Nanobody recognition of a TIGR04076 family protein

The target is a bacterial protein of the TIGR04076 family.

Target sequence: MSEWKFDWKRFQKHNKYTDEEMKTFMNDPVRAKAAPMLFSPAILKKNMIIEVVESHGCSAGLKPGDKLVFRALGILDPSKSSPWCAQAMGEFGGIANLLQDRYAAGLDPNDSIWKYFSCMDCGPKHGWGQVIMKVYVEDEK

Starting nanobody, numbered sequentially along the chain: EVQLVESGGGLVQTGDSLRLSCAASGSFISLREMAWFRQAPGKQRELVARVLGEFVVSYADFAKVRFTISRDTAKQTVYLQMSSLRPEDTAVYYCAVEIGDKLYWGQGTQVTVSS

The two are predicted to dock like this:
């Protein structure tokens, strides 16, 4: 049976790391452990889903059930995603980092206490509206 | 909507090297698992090598030393570099891509290694 192996030479070449930069990277046991995990089958075959669960006053028309699908926990798949409001996108980088960090630590990303977040809008009293979204991870289908 | 086109097969002699190419098209090809399989006459199709994303590779035992899978993301092409070829490597070599639970195949390219 063939086992998957992470190819460190390809990683160095892709990131254009010098030999010194690679040595610095590998001298951090957390990063050295995390890279093969983050580029593993466990991650590359997963989707991060951001799903609208509540919406009020949204001029962009976001409504419950609308989704964004991010392959490999970070790459937007427009063919499986709803049209989206730019003001509801501000947290996605941080959320992707959170989920990746949980995977790298061997934790289930779906057990995060930070499952819900809002768009940047403050609601009708001081802004326009508000959208509440949740994040979860599921297998690519 | 995925297309795989293999090339680079041919007739070579024992000890020769050969590089197979698989030109791939489709959404998110660079993230997907791609593989080379081979099928010798009268035998079942067998895995030779696979690559997942850009950095993760796997080889069959018979291929570990003599074959190298690689990927050029800019060209959306996967290669199989074969060296020290033997008559037992004679087969049709197929490129495959995994999308969801399914494999999609190219047409195959014939490699024949003479004594």

All structures and binding effects described here are predicted by computation, and none comes from a laboratory measurement.

Trial 1. The starting nanobody, the initial working design, receives L31R in CDR1 and V57S and S58T in CDR2. L31 rests on target I75, V57 forms a main-chain hydrogen bond with target K5, and S58 lies against target W4. The variant shows a predicted loss of affinity and is set aside. It has no reliable pose, so any explanation is tentative, but arginine at 31 may be repelled by target R71.

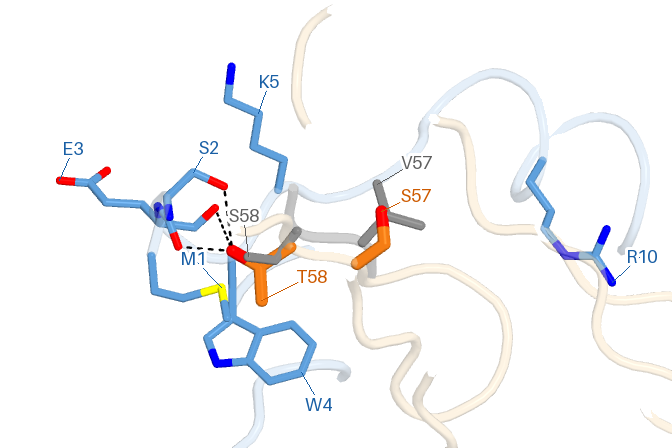
S58T and V57S near target S2, W4 and K5, with old side chains gray, new ones orange and target residues blue. Only one of the repeated predictions is pictured each time, with dashes for its possible hydrogen bonds; a bond that most other predictions lack is treated as absent in the text.

Trial 2. E33G alters a CDR1 glutamate that touches target W4 and pairs with target K45, while S58R replaces the serine beside W4. Binding is predicted to be greatly weakened relative to the working design, which stays. No convincing complex emerges. Glycine cannot form the salt bridge, and arginine may crowd W4; either could be responsible.

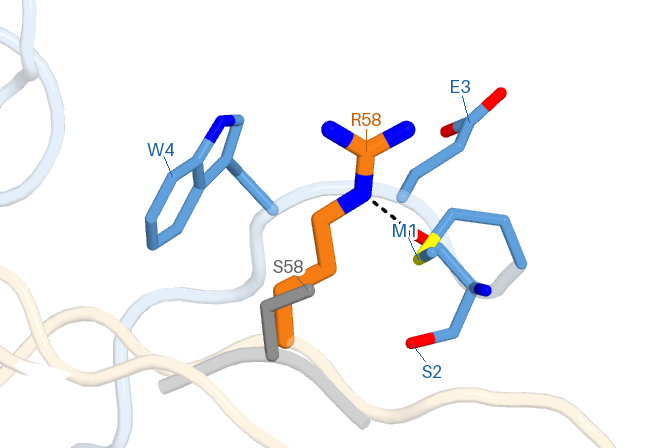
S58R beside target M1, S2, E3 and W4.

Trial 3. L31F enlarges the side chain on target I75, and V57I lengthens the residue whose backbone bonds to target K5. The predicted effect on binding is neutral, and neither mutation is adopted. F31 still meets I75, and I57 keeps the hydrogen bond. Both positions seem to accept these larger hydrophobic groups without evident benefit.

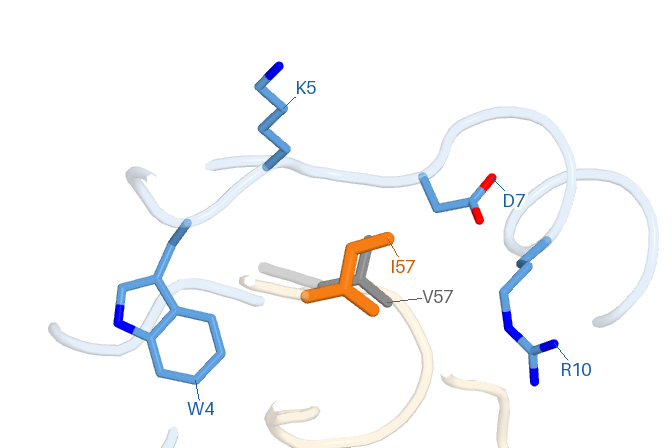
V57I with target W4, K5, D7 and R10.

Trial 4. F28N removes a CDR1 ring lying across target R71, I75, L76 and D77. S58G strips the side chain next to target W4, and L103R changes a CDR3 residue with no lasting target contact. The variant gives a large predicted loss of affinity and is dropped. Its placement is uncertain, and the cause cannot be isolated, though glycine may loosen the CDR2 backbone.

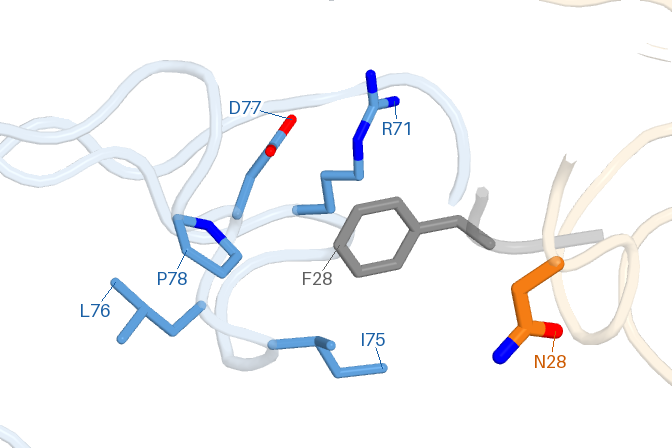
F28N near target R71, I75, L76 and D77, with the variant superimposed on the earlier design's pose.

Trial 5. Both L52V and V56M lie in CDR2. L52 touches target W4, P41, L44 and K45, while V56 touches target W4 and F6. Binding is predicted to improve, and this variant becomes the working design. V52 no longer reaches K45, but M56 extends to target S40 and P41 while retaining the aromatic contacts. The long, flexible methionine probably fills this largely nonpolar patch better, although it is not tested alone.

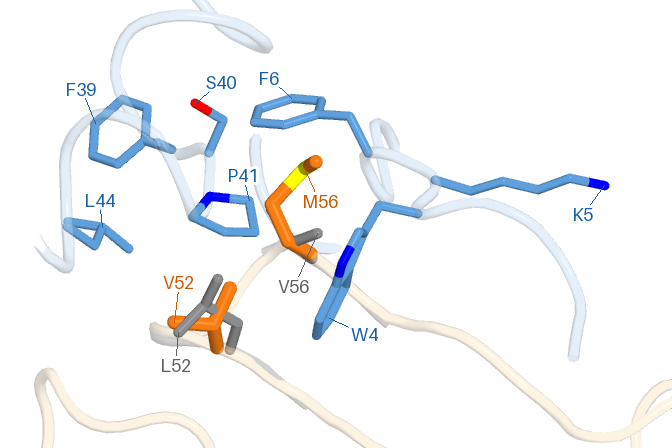
V56M and L52V among target W4, F6, S40, P41 and L44.

Trial 6. V51M, E54L and M56E all alter CDR2. V51 grazes target W4, E54 hydrogen-bonds to target H14 and through a backbone bond to R10, and M56 occupies the patch by target W4 and F6. The predicted effect is strongly detrimental, so the working design stands. No dependable pose is found. Placing a carboxylate among aromatic rings is likely costly, and leucine cannot make a side-chain hydrogen bond to H14.

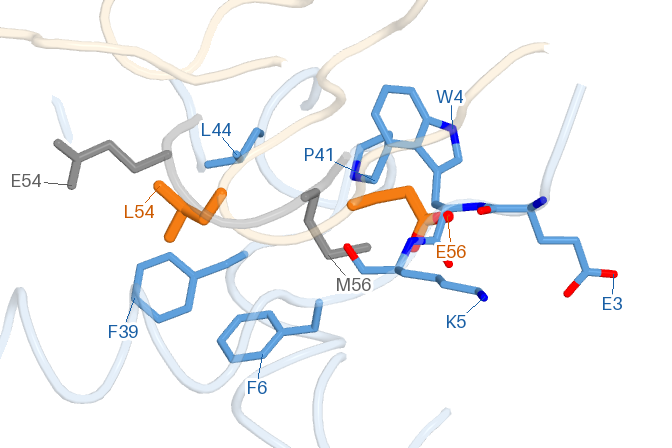
M56E and E54L overlaid on the earlier design's pose, with target W4, F6, F39 and P41.

Trial 7. E54D shortens the acid that bonds to target R10 and H14. S58A removes a hydroxyl from a serine that now bonds to the backbone of target S2 as well as touching W4. D101Q alters a CDR3 residue that brushes target K141. Predicted affinity falls, and the variant is discarded. D54 keeps its hydrogen bonds, and Q101 brushes target D139 instead. A58 still touches W4 but lacks the S2 bond, the most visible candidate for the loss.

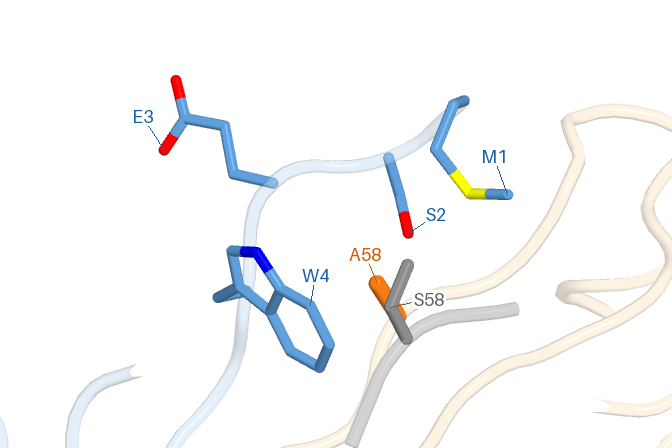
S58A next to target S2, E3 and W4.

Trial 8. E33Q neutralizes the partner of target K45, and S58L replaces the serine at target S2 and W4. Modelled binding is much weaker than that of the working design, which is retained. The variant has no trustworthy pose. Glutamine preserves the size of glutamate but cannot form an ion pair, while leucine adds bulk and lacks a hydroxyl, so both mutations are suspect.

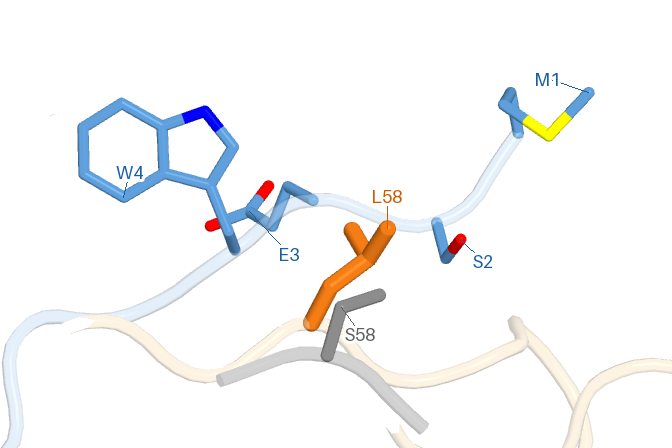
L58 of the S58L mutation shown with target M1, S2, E3 and W4.

Trial 9. L31F, at target I75, is combined with E33Q, at target W4 and K45, and F55L in CDR2. F55 nestles among target F6, R10, F11, H14 and F39, and its backbone bonds to that of D7. The predicted effect is severely detrimental, and nothing is carried forward. No clear binding mode remains. Since L31F was tolerated in trial 3, the missing charge at 33 or the missing ring at 55 is the likelier cause.

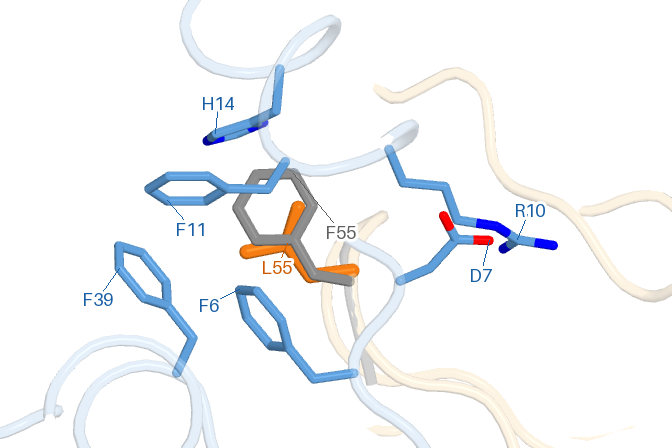
F55L amid target F6, R10, F11, H14 and F39.

Trial 10. F28N removes the ring on target R71, I75 and D77, and L31D puts an acid in place of the leucine on I75. V52L restores the original leucine beside target W4, P41 and L44. The variant yields a predicted gain in affinity and becomes the working design. N28 makes no persistent contact, D31 forms a salt bridge with R71, and L52 regains target K45. Binder R32 also settles against R71, and binder E54 against target H14. The new acid may ease repulsion between the arginines, though fuller packing at 52 could matter too. F28 appears dispensable in this setting.

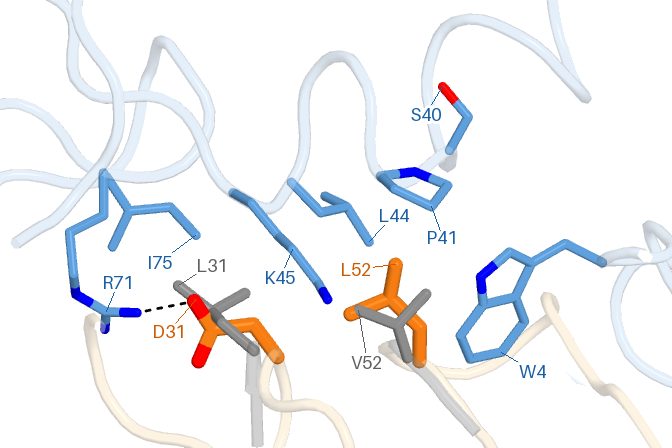
V52L and L31D with target W4, P41, L44, K45, R71 and I75.

Trial 11. R32H changes the CDR1 arginine that lies against target R71 and pairs with target E140. F55Y adds a hydroxyl to the ring beside target F11 and F39, and G100R replaces a CDR3 glycine that skims target E140 and K141. Binding is predicted to weaken sharply, leaving the working design in place. Without a credible pose, the possibilities include a lost salt bridge, a poorly accommodated hydroxyl and repulsion from K141.

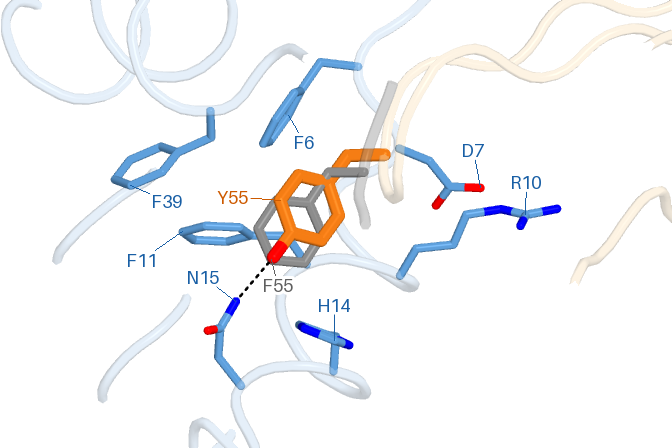
F55Y surrounded by target F6, F11, H14, N15 and F39.

Trial 12. R50S shortens a CDR2 side chain resting on target W4, and F55P replaces the phenylalanine that fills the aromatic pocket and bonds to target D7. The predicted effect is highly unfavorable, and both mutations are dropped. The complex cannot be placed with confidence. Proline lacks both an aromatic ring and a backbone NH, and serine probably leaves W4 less covered.

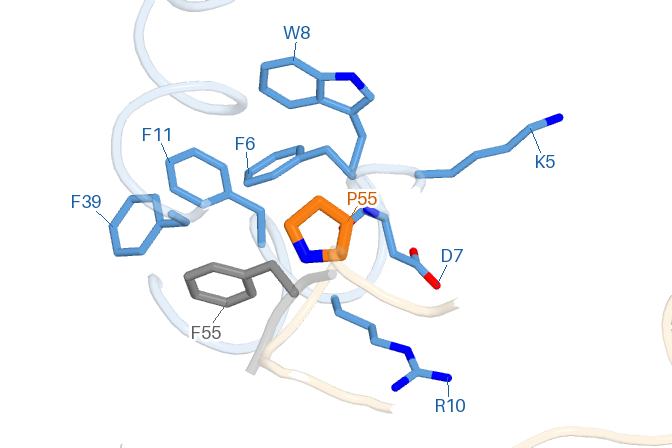
F55P with target F6, D7, F11 and F39, the variant being laid over the earlier design's pose.

Trial 13. S30I in CDR1 and L103T in CDR3 alter residues with no stable target contact, while D31L replaces the partner of target R71. Predicted affinity rises, and all three mutations enter the working design. I30 makes a backbone hydrogen bond with R71, L31 returns to target I75, and T103 still has no steady partner. The salt bridge at 31 is thus not essential; a subtly repositioned CDR1 may more than compensate for it.

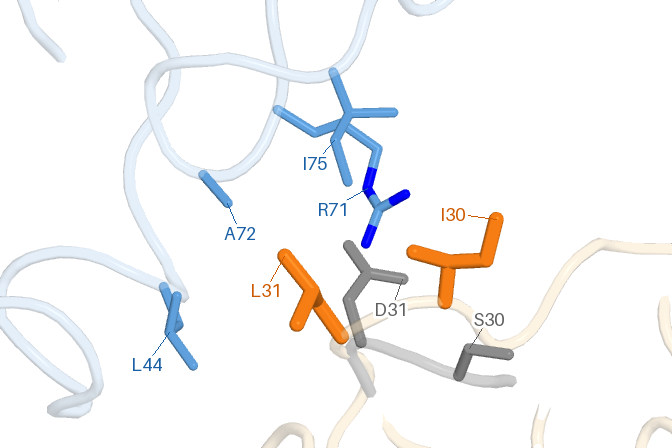
D31L and S30I near target L44, R71, A72 and I75.

Trial 14. G53M, E54T and V57Q all lie in CDR2. G53 is at the edge of target L44, E54 leans on target H14, and V57 touches target R10 while bonding to the backbone of K5. Computed binding is far weaker relative to the working design, which is kept. Yet M53 meets target F39 and L44, T54 hydrogen-bonds to H14, and Q57 keeps the K5 bond and adds one to target D7. These contacts do not explain the loss, though replacing glycine may strain the loop.

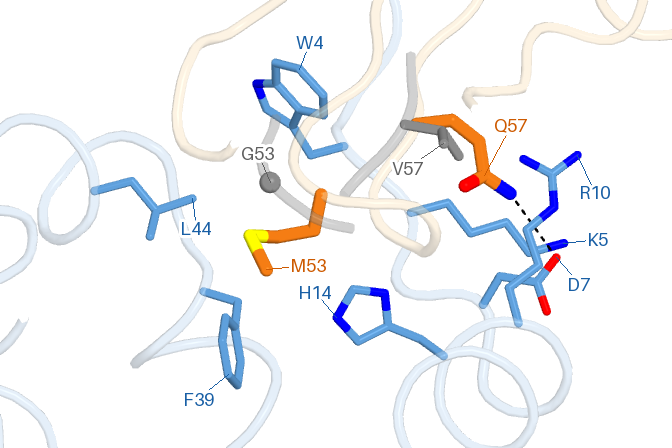
V57Q and G53M with target K5, D7, R10, F39 and L44.

Trial 15. L31I moves the branch point of the side chain on target I75, and D101T alters the aspartate bordering target E140 and K141. The predicted effect is strongly detrimental, and the variant is rejected. I31 loses steady contact, while T101 rests on K141. Binder I30 trades its hydrogen bond with target R71 for packing, M56 leaves target P36, and framework I69 loses its bond with target R10. New contacts from binder R32 to E140 and binder E54 to R10 apparently do not compensate. The spread of changes suggests a shifted fit, to which either mutation could contribute.

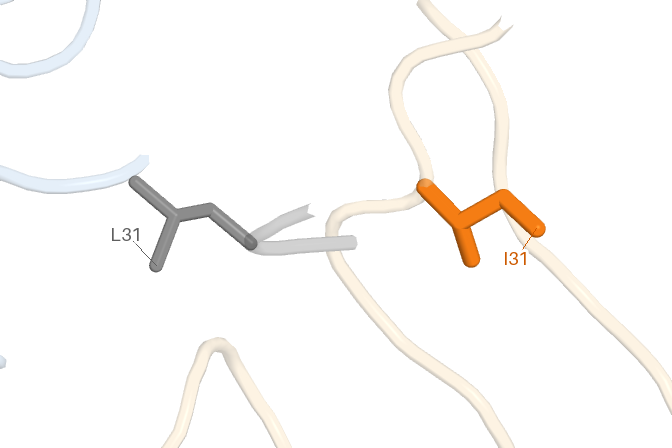
L31I, with the old binder superimposed on the new pose and no target residue near enough to be drawn.

The best design overall comes from trial 13 and differs from the start by F28N, S30I, V56M and L103T. Its predicted binding is much stronger than that of the starting nanobody, with moderate confidence in the modelled interface.

Final sequence: EVQLVESGGGLVQTGDSLRLSCAASGSNIILREMAWFRQAPGKQRELVARVLGEFMVSYADFAKVRFTISRDTAKQTVYLQMSSLRPEDTAVYYCAVEIGDKTYWGQGTQVTVSS

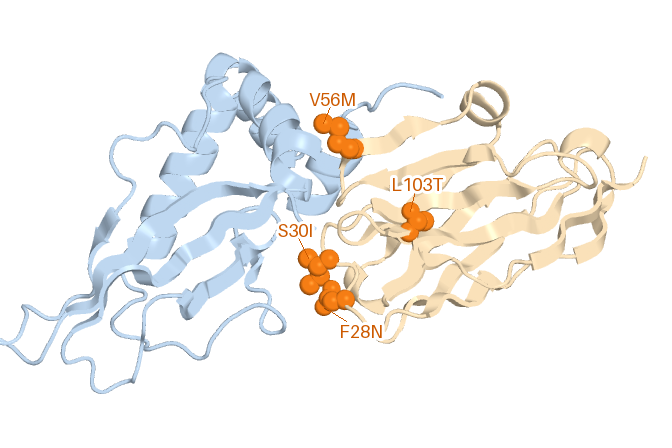
The whole final complex, with the target pale blue, the binder pale orange and side chains that differ from the start as orange spheres.

The predictions favor a binder anchored by CDR2. Phenylalanine at 55 occupies the pocket of target F6, F11, H14 and F39, while leucine at 52 and methionine at 56 cover the largely nonpolar surface around target W4. Binder R50 also rests on W4. The backbones of binder residues 55, 57 and 59 pair with the target's N-terminal segment, and a small serine at 58 bonds to target S2. Around this core, binder E33 and E98 pair with target K45, and binder R32 with target E140. In CDR1, the favored combination is isoleucine at 30 and leucine at 31, next to target R71 and I75, although position 31 also accommodates phenylalanine or aspartate.

The predictions argue against replacing binder F55 or S58, removing the charge at 33, or putting an acid at 56. Variants altering G53, E54 or D101, or carrying arginine or isoleucine at 31, also fare worse. Because every trial combines mutations, these preferences are inferences, strongest at positions 33, 55 and 58, where different replacements repeatedly accompany weaker predicted binding.